Q: The target is the type IV secretion system putative lipoprotein virB7: MKKFSILALVSVLALAACQKPVTQLGPDGQPLPVAYKITAREEAQIPGRVLGQVNALRANIGAPAMTQNPMLDAAAKAHARDMSAQNRAWHFGSDGSSPLDRVRRQGYYGSLIGENISETFENDIATLNAWMQTRDTRDIVMDPRATDLGMGWYQEPSGKVWWVMITGGGGATTLASAMN

The starting minibinder is: MSAEQKALLAAAEIFEKDGKNKILLKLAKKLKKNANKEEAIERLEFVIKDADQLGISEKDRKKLEEALEKVKAS

Here is the predicted structure of the unmutated complex.
């Protein structure tokens, strides 16, 4: 009896602790979006996970691996927050800035290849997979001239995530672009 | 005034046409300030790609494309 009671209590607590996001109702009675929450652990893991998957995809076509760039990360993070503040997923900054302006503002002076954006409730890998479904966003990930990767995001309390990926070419610091 | 400067001013006038779109007004100001041809090209390509989201008509998008080609050629 004690073992079953202890096991049942632990199972109930474990189920509650492992419960996936629950549906919440808004003031109008409609369901709120199911929350995917980016924890501190996820925050630490996302850049490496995205970079690893991007480089696996690039290797399949012989494109050179990219490296994470903190200036591109910062530009991406700033625009993710700005899109949230604008409540609009688009490449225009609230100050009229372009993606090029934003990377220059962070001190990045390599070539800008492109900027991918999303407004979603999904994680980093699902978002990358969605970008791979459309030529224009896929080409920004897969361009053989790209050597530098930035990834930034901002999650609202609702669970909505604004994702930004920026790819750039750092120039001829070690490997010439022509090798790729 | 150079052909590049004329093309950029024509594009900026299209951005300013409504007078009430704060993003377009800011974009026009940045375009007029451009001293760097490559940055001006990037701004025009950037606006043209999402012109419908900015409320720019298809007729005006074509005028922006013409301006872009003139800047590239200058």
């Amino acid at each position: 009896m004690k073992k079953f009671s202890i096991l049942a209590l632990v199972s109930v607590l474990a189920l509650a602790a492992c419960q996936k996001p629950v549906t919440q109702l808004g003031p109008d009675g409609q369901p709120l979006p199911v929350a995917y929450k980016i924890t501190a652990r996820e925050e630490a893991q996302i850049p490496g996970r995205v970079l690893g998957q991007v480089n696996a995809l690039r290797a399949n076509i012989g494109a050179p691996a990219m490296t994470q760039n903190p200036m591109l990360d910062a530009a991406a993070k700033a625009h993710a927050r700005d899109m949230s503040a604008q409540n609009r997923a688009w490449h225009f900054g609230s100050d009229g800035s372009s993606p090029l302006d934003r990377v220059r503002r962070q001190g990045y002076y390599g070539s800008l290849i492109g900027e991918n954006i999303s407004e979603t409730f999904e994680n980093d890998i699902a978002t990358l997979n969605a970008w791979m479904q459309t030529r224009d966003t896929r080409d920004i990930v897969m361009d053989p001239r790209a050597t530098d990767l930035g990834m930034g995001w901002y999650q609202e309390p609702s669970g909505k995530v604004w994702w930004v990926m920026i790819t750039g070419g750092g120039g001829a610091t070690t490997l010439a672009s022509a090798m790729n | 005034m150079s052909a590049e400067q004329k093309a950029l001013l024509a594009a900026a006038e299209i951005f300013e046409k409504d007078g009430k779109n704060k993003i377009l007004l800011k974009l026009a100001k940045k375009l007029k300030k451009n001293a760097n041809k490559e940055e001006a090209i990037e701004r025009l390509e950037f606006v043209i790609k999402d012109a419908d989201q900015l409320g720019i008509s298809e007729k005006d998008r074509k005028k922006l494309e013409e301006a872009l080609e003139k800047v590239k050629a200058s």

A: All structures and outcomes here are computed, not measured, so real binding may differ.

Q: Would changing binder lysine 30 to glutamate and phenylalanine 46 to lysine hurt its grip?

A: Yes, predicted binding weakens greatly. Originally, Lys30 rests against target Gly96, and Phe46 against target His91, Phe92 and Pro99. The variant cannot be placed reliably, so contacts cannot explain the loss. The start remains the working design.

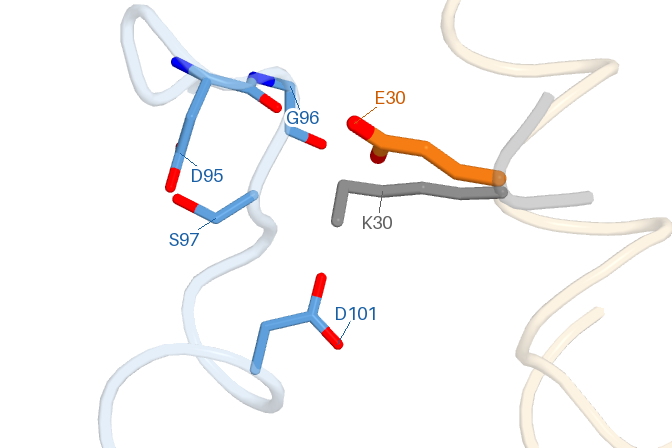
Lysine 30 to glutamate, overlaid on the earlier pose, with the old side chain gray, the new orange, and target Asp95, Gly96 and Asp101 blue. The close-ups each come from a single predicted structure, whose polar contacts are dashed; the description keeps to bonds found in a majority of the models.

Q: Will arginine 43 to phenylalanine let the binder engage more strongly?

A: No, far less strongly in the prediction. Arg43 forms a salt bridge with target Asp101, which an uncharged ring cannot replace, though the variant's own placement is uncertain.

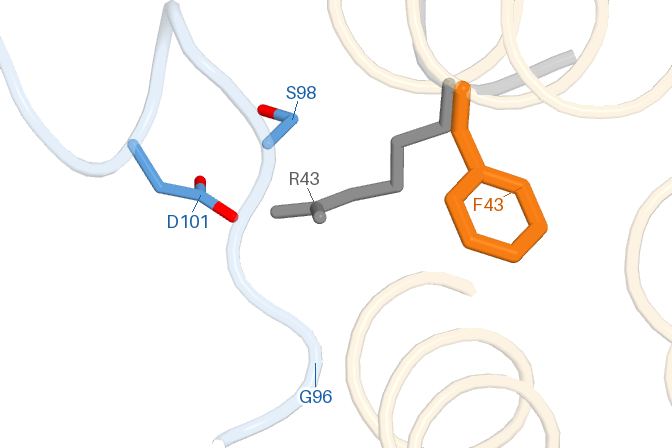
Arginine 43 to phenylalanine, overlaid on the earlier pose, near target Ser98 and Asp101.

Q: Does phenylalanine 46 to tyrosine make a better or a worse binder?

A: A better predicted binder, and the new working design. Either ring lies against target His91, Phe92 and Pro99. Elsewhere, binder Glu42 gains contact with target Leu112, and binder Gln53 with target Trp90. The added hydroxyl has no evident partner, so the benefit may come from altered seating.

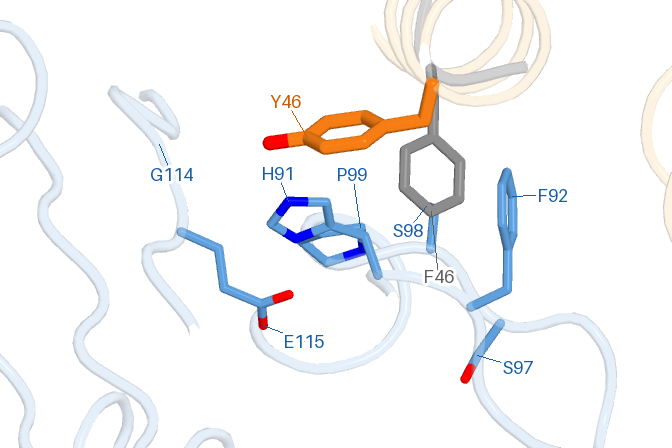
Phenylalanine 46 to tyrosine, with target His91, Phe92 and Pro99.

Q: Does a design with leucine 27 to valine and glutamate 42 to serine show enhanced affinity?

A: Yes, modelled affinity is enhanced, and both are kept. Val27 retains leucine's contact with target Phe92 and adds Gly96, which binder Lys26 stops touching. Ser42 still meets target Leu100, but gives up glutamate's Leu112 contact and hydrogen bonds to Ser98 and the Leu100 backbone. Binder Asp50 gains a hydrogen bond to the target's His91 backbone. Smaller side chains may fit better, though neither can be credited alone.

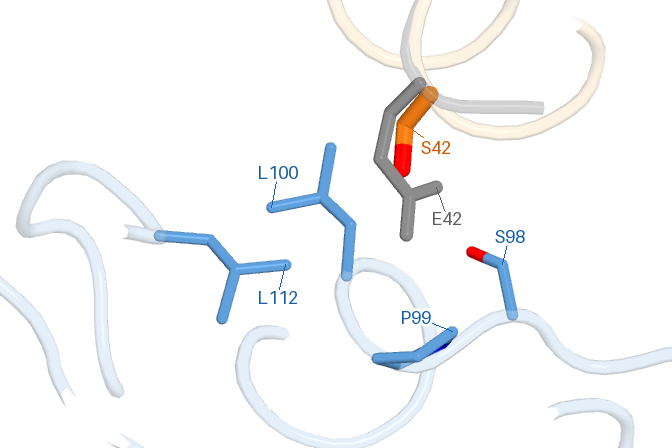
Glutamate 42 to serine, with target Ser98, Leu100 and Leu112.

Q: Do lysine 30 to leucine and valine 47 to isoleucine help or hurt?

A: They hurt predicted binding badly. Leu30 keeps lysine's contact with target Gly96 and adds Phe92 and Ser97, while position 47 stays against Phe92. However, binder Val27 loses both its target contacts, and binder Lys26 leaves target Asp95. Leucine may displace its neighbours, but its effect is not isolated.

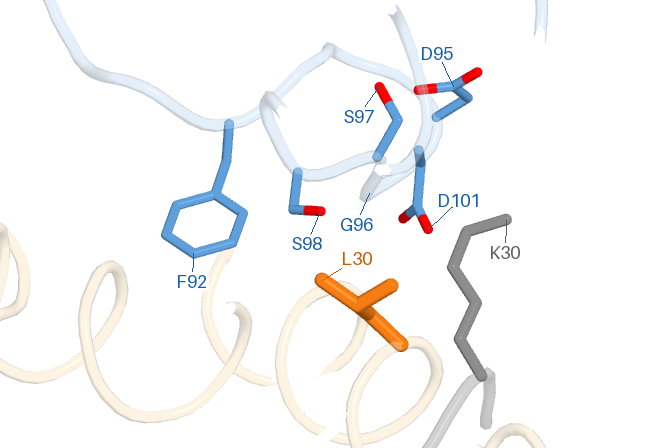
Lysine 30 to leucine, with target Phe92, Gly96 and Ser97.

Q: What is arginine 43 to glutamine likely to do to binding?

A: It is expected to diminish it. The salt bridge to target Asp101 becomes a hydrogen bond, and a new bond from binder Ser42 to target Ser98 does not compensate. Together with the phenylalanine result, this suggests that positive charge matters here.

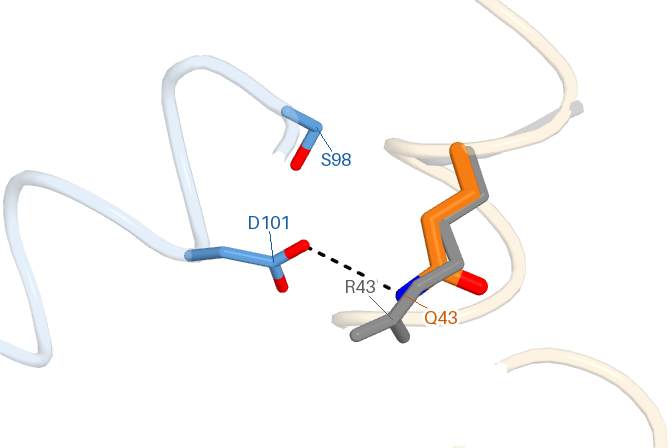
Arginine 43 to glutamine, with target Ser98 and Asp101.

Q: Would asparagine 21 to valine with lysine 30 to phenylalanine hurt the binder's grip?

A: Yes, computed binding falls sharply. Position 21, in a binder loop, has no stable target contact either way. Phe30 loses lysine's contact with target Gly96, and binder Val27 loses Gly96 too. The ring may fit poorly beside this target loop, although valine could also disturb the binder's shape.

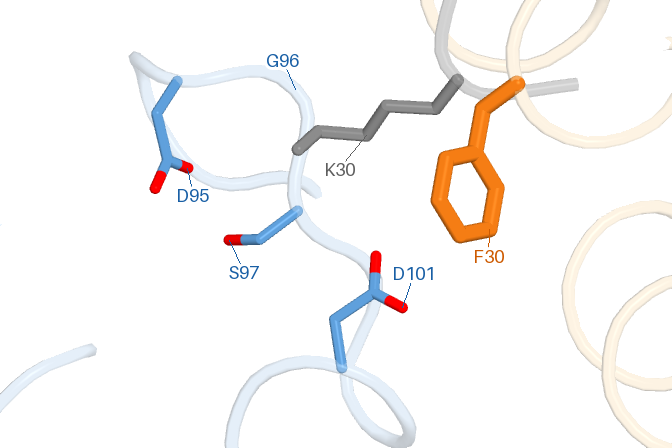
Lysine 30 to phenylalanine, with target Asp95, Gly96 and Ser97.

Q: Will isoleucine 23 to phenylalanine and valine 27 to threonine strengthen engagement?

A: No, it is predicted to weaken. Position 23 keeps target Trp90 but trades Phe92 for Ser94. Thr27 hydrogen-bonds to the target's Gly96 backbone, replacing valine's packing against Phe92 and Gly96. Binder Ser42 gains a bond to target Ser98, while binder Asp50 loses its bond to target His91. Reduced nonpolar cover for Phe92 is one plausible cause.

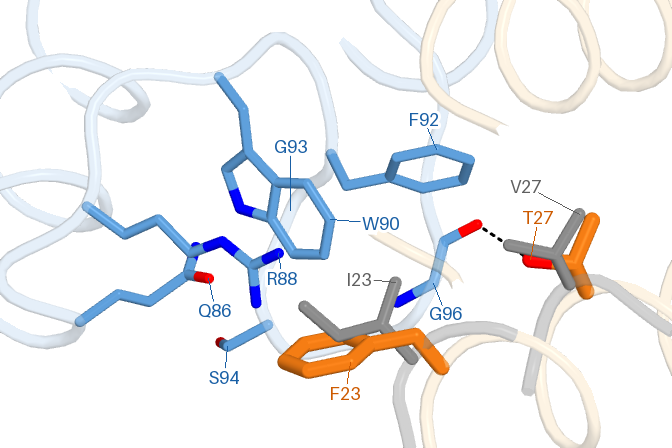
Isoleucine 23 to phenylalanine and valine 27 to threonine, with target Trp90, Phe92, Ser94 and Gly96.

Q: Is the binder better or worse with lysine 26 to methionine?

A: Worse, by prediction. Both side chains touch target Asp95, but methionine lacks the amino group and loses the hydrogen bond to the target's Ser94 backbone, which probably explains the cost.

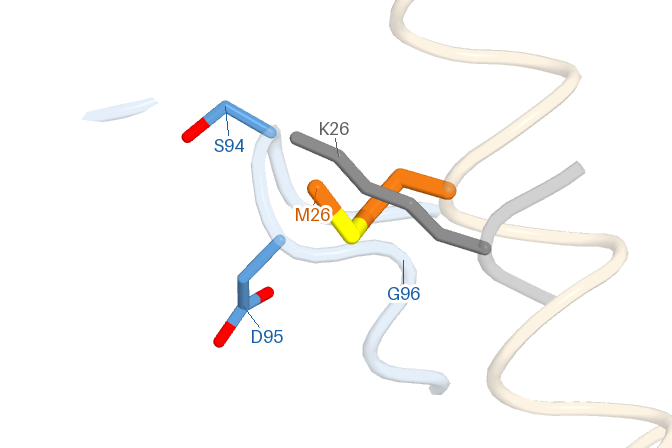
Lysine 26 to methionine, with target Ser94 and Asp95.

Q: Do lysine 26 to glutamate and tyrosine 46 to phenylalanine enhance affinity over the working design?

A: No, modelled affinity is diminished. Glu26 loses the bond to target Ser94 and puts a negative charge against target Asp95. Phe46 keeps tyrosine's contacts but undoes an earlier gain. Both may contribute, despite binder Ser42 bonding to target Ser98.

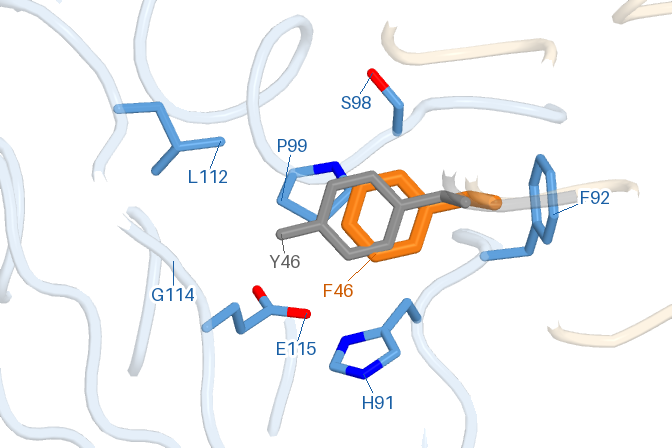
Tyrosine 46 to phenylalanine, with target His91, Phe92 and Pro99.

Q: Does isoleucine 23 to valine help or hurt?

A: Neither, in the prediction, so isoleucine stays. Valine still meets target Trp90, although it and binder Leu54 both lose Phe92. Those particular contacts appear dispensable, perhaps because other binder residues still cover that ring.

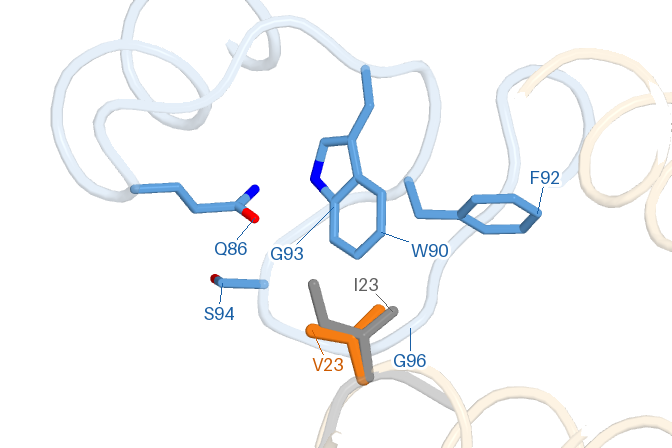
Isoleucine 23 to valine, with target Trp90 and Phe92.

Q: What is lysine 26 to serine likely to do?

A: Predicted binding diminishes. Serine only grazes target Asp95 and Gly96, and the Ser94 backbone bond disappears. Across the substitutions here, the position seems to need both reach and a hydrogen bond donor.

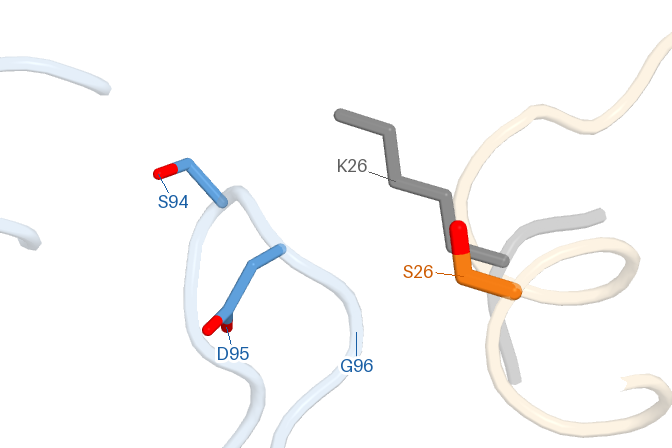
Lysine 26 to serine, with target Ser94, Asp95 and Gly96.

Q: Would aspartate 50 to glutamine hurt the binder's grip?

A: No, it is predicted to improve it, and joins the working design. Glutamine keeps the bond to the target's His91 backbone and adds packing against His91 and Phe92. A longer, neutral side chain plausibly suits these rings better than a short acid. Binder Ser42 also bonds to target Ser98, while binder Leu54 leaves target Phe92.

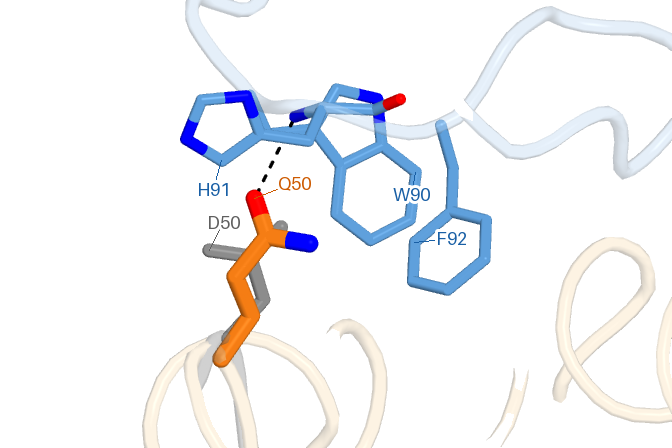
Aspartate 50 to glutamine, with target Trp90, His91 and Phe92.

Q: Will glutamine 53 to aspartate let the binder engage more strongly?

A: No, about as strongly in the model, so glutamine stays. Contact with target Trp90 goes, but the hydrogen bond to target Arg88 survives. That bond uses the binder's backbone, which may explain the tolerance.

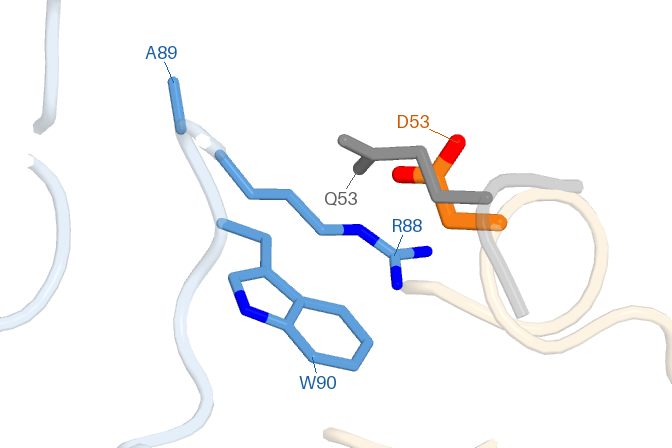
Glutamine 53 to aspartate, with target Arg88 and Trp90.

Q: Do isoleucine 23 to glutamine and glutamate 38 to leucine make a better or a worse binder?

A: A much worse predicted binder. In the working design, Ile23 meets target Trp90, Phe92 and Ser94, while Glu38 touches target Leu100 and forms a salt bridge with Arg104. The substitutions remove nonpolar character at one site and charge at the other, but the variant has no dependable placement, and their effects cannot be separated.

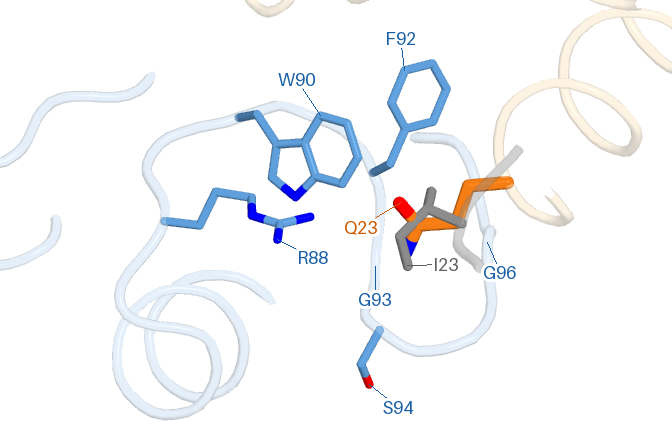
Isoleucine 23 to glutamine, with target Trp90, Phe92 and Ser94.

Q: Do lysine 30 to arginine and glutamate 38 to lysine enhance affinity?

A: No, computed affinity is greatly diminished. Arg30 stays near target Gly96 and the like-charged Arg105, adding salt bridges to Asp95 and Asp101, a bond to Asp95's backbone and contact with Ser97. Lys38, however, loses target Leu100 and Arg104. Binder Leu54 regains target Phe92, but binder Ser42 and Gln50 lose their hydrogen bonds, and binder Lys49 leaves target His91. Charge reversal beside Arg104 may outweigh the gains, though either substitution could be responsible.

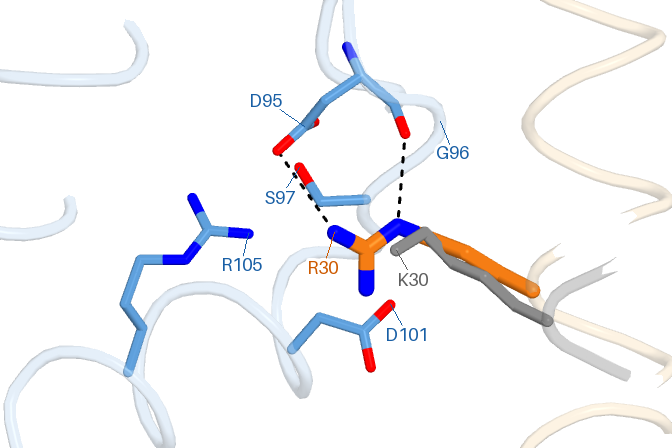
Lysine 30 to arginine, with target Asp95, Asp101 and Arg105.

Q: Which design is best overall?

A: The working design carries phenylalanine 46 to tyrosine, leucine 27 to valine, glutamate 42 to serine and aspartate 50 to glutamine. It is predicted to bind far better than the start, with a confidently modelled interface.

Its sequence is: MSAEQKALLAAAEIFEKDGKNKILLKVAKKLKKNANKEEAISRLEYVIKQADQLGISEKDRKKLEEALEKVKAS

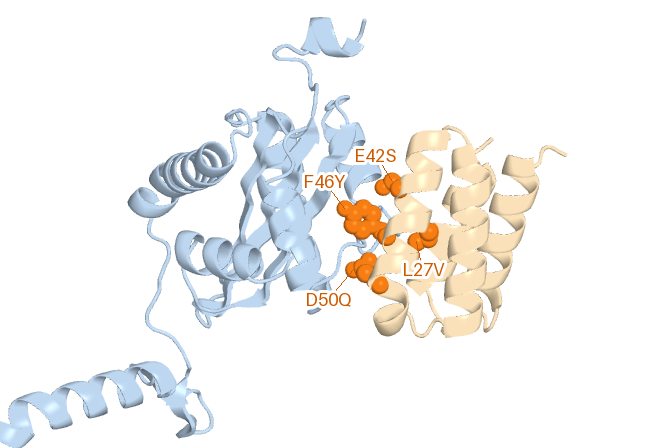
The final complex, with the target pale blue, the binder pale orange and the substituted side chains as orange spheres.

Q: What does this target want from a binder?

A: The predictions favor nonpolar cover around target Trp90, His91, Phe92 and Pro99. The binder supplies it with tyrosine at 46, isoleucine or valine at 23, and aliphatic side chains at 27, 47 and 54. Valine at 27 and serine at 42 are favored as a pair, and glutamine at 50 combines packing with a backbone hydrogen bond.

Around that patch, they favor binder Lys26 reaching the target's Ser94 backbone and binder Arg43 pairing with target Asp101. Keeping binder Lys30 against target Gly96 and binder Glu38 beside target Arg104 also looks prudent, although that evidence comes only from paired substitutions. Binder position 53 accepts glutamine or aspartate.

They argue against removing the charge at 43 or the long donor at 26 and, less certainly, against polar residues at 23 and 27, lysine at 46, or adding contacts at 30 while established ones are lost.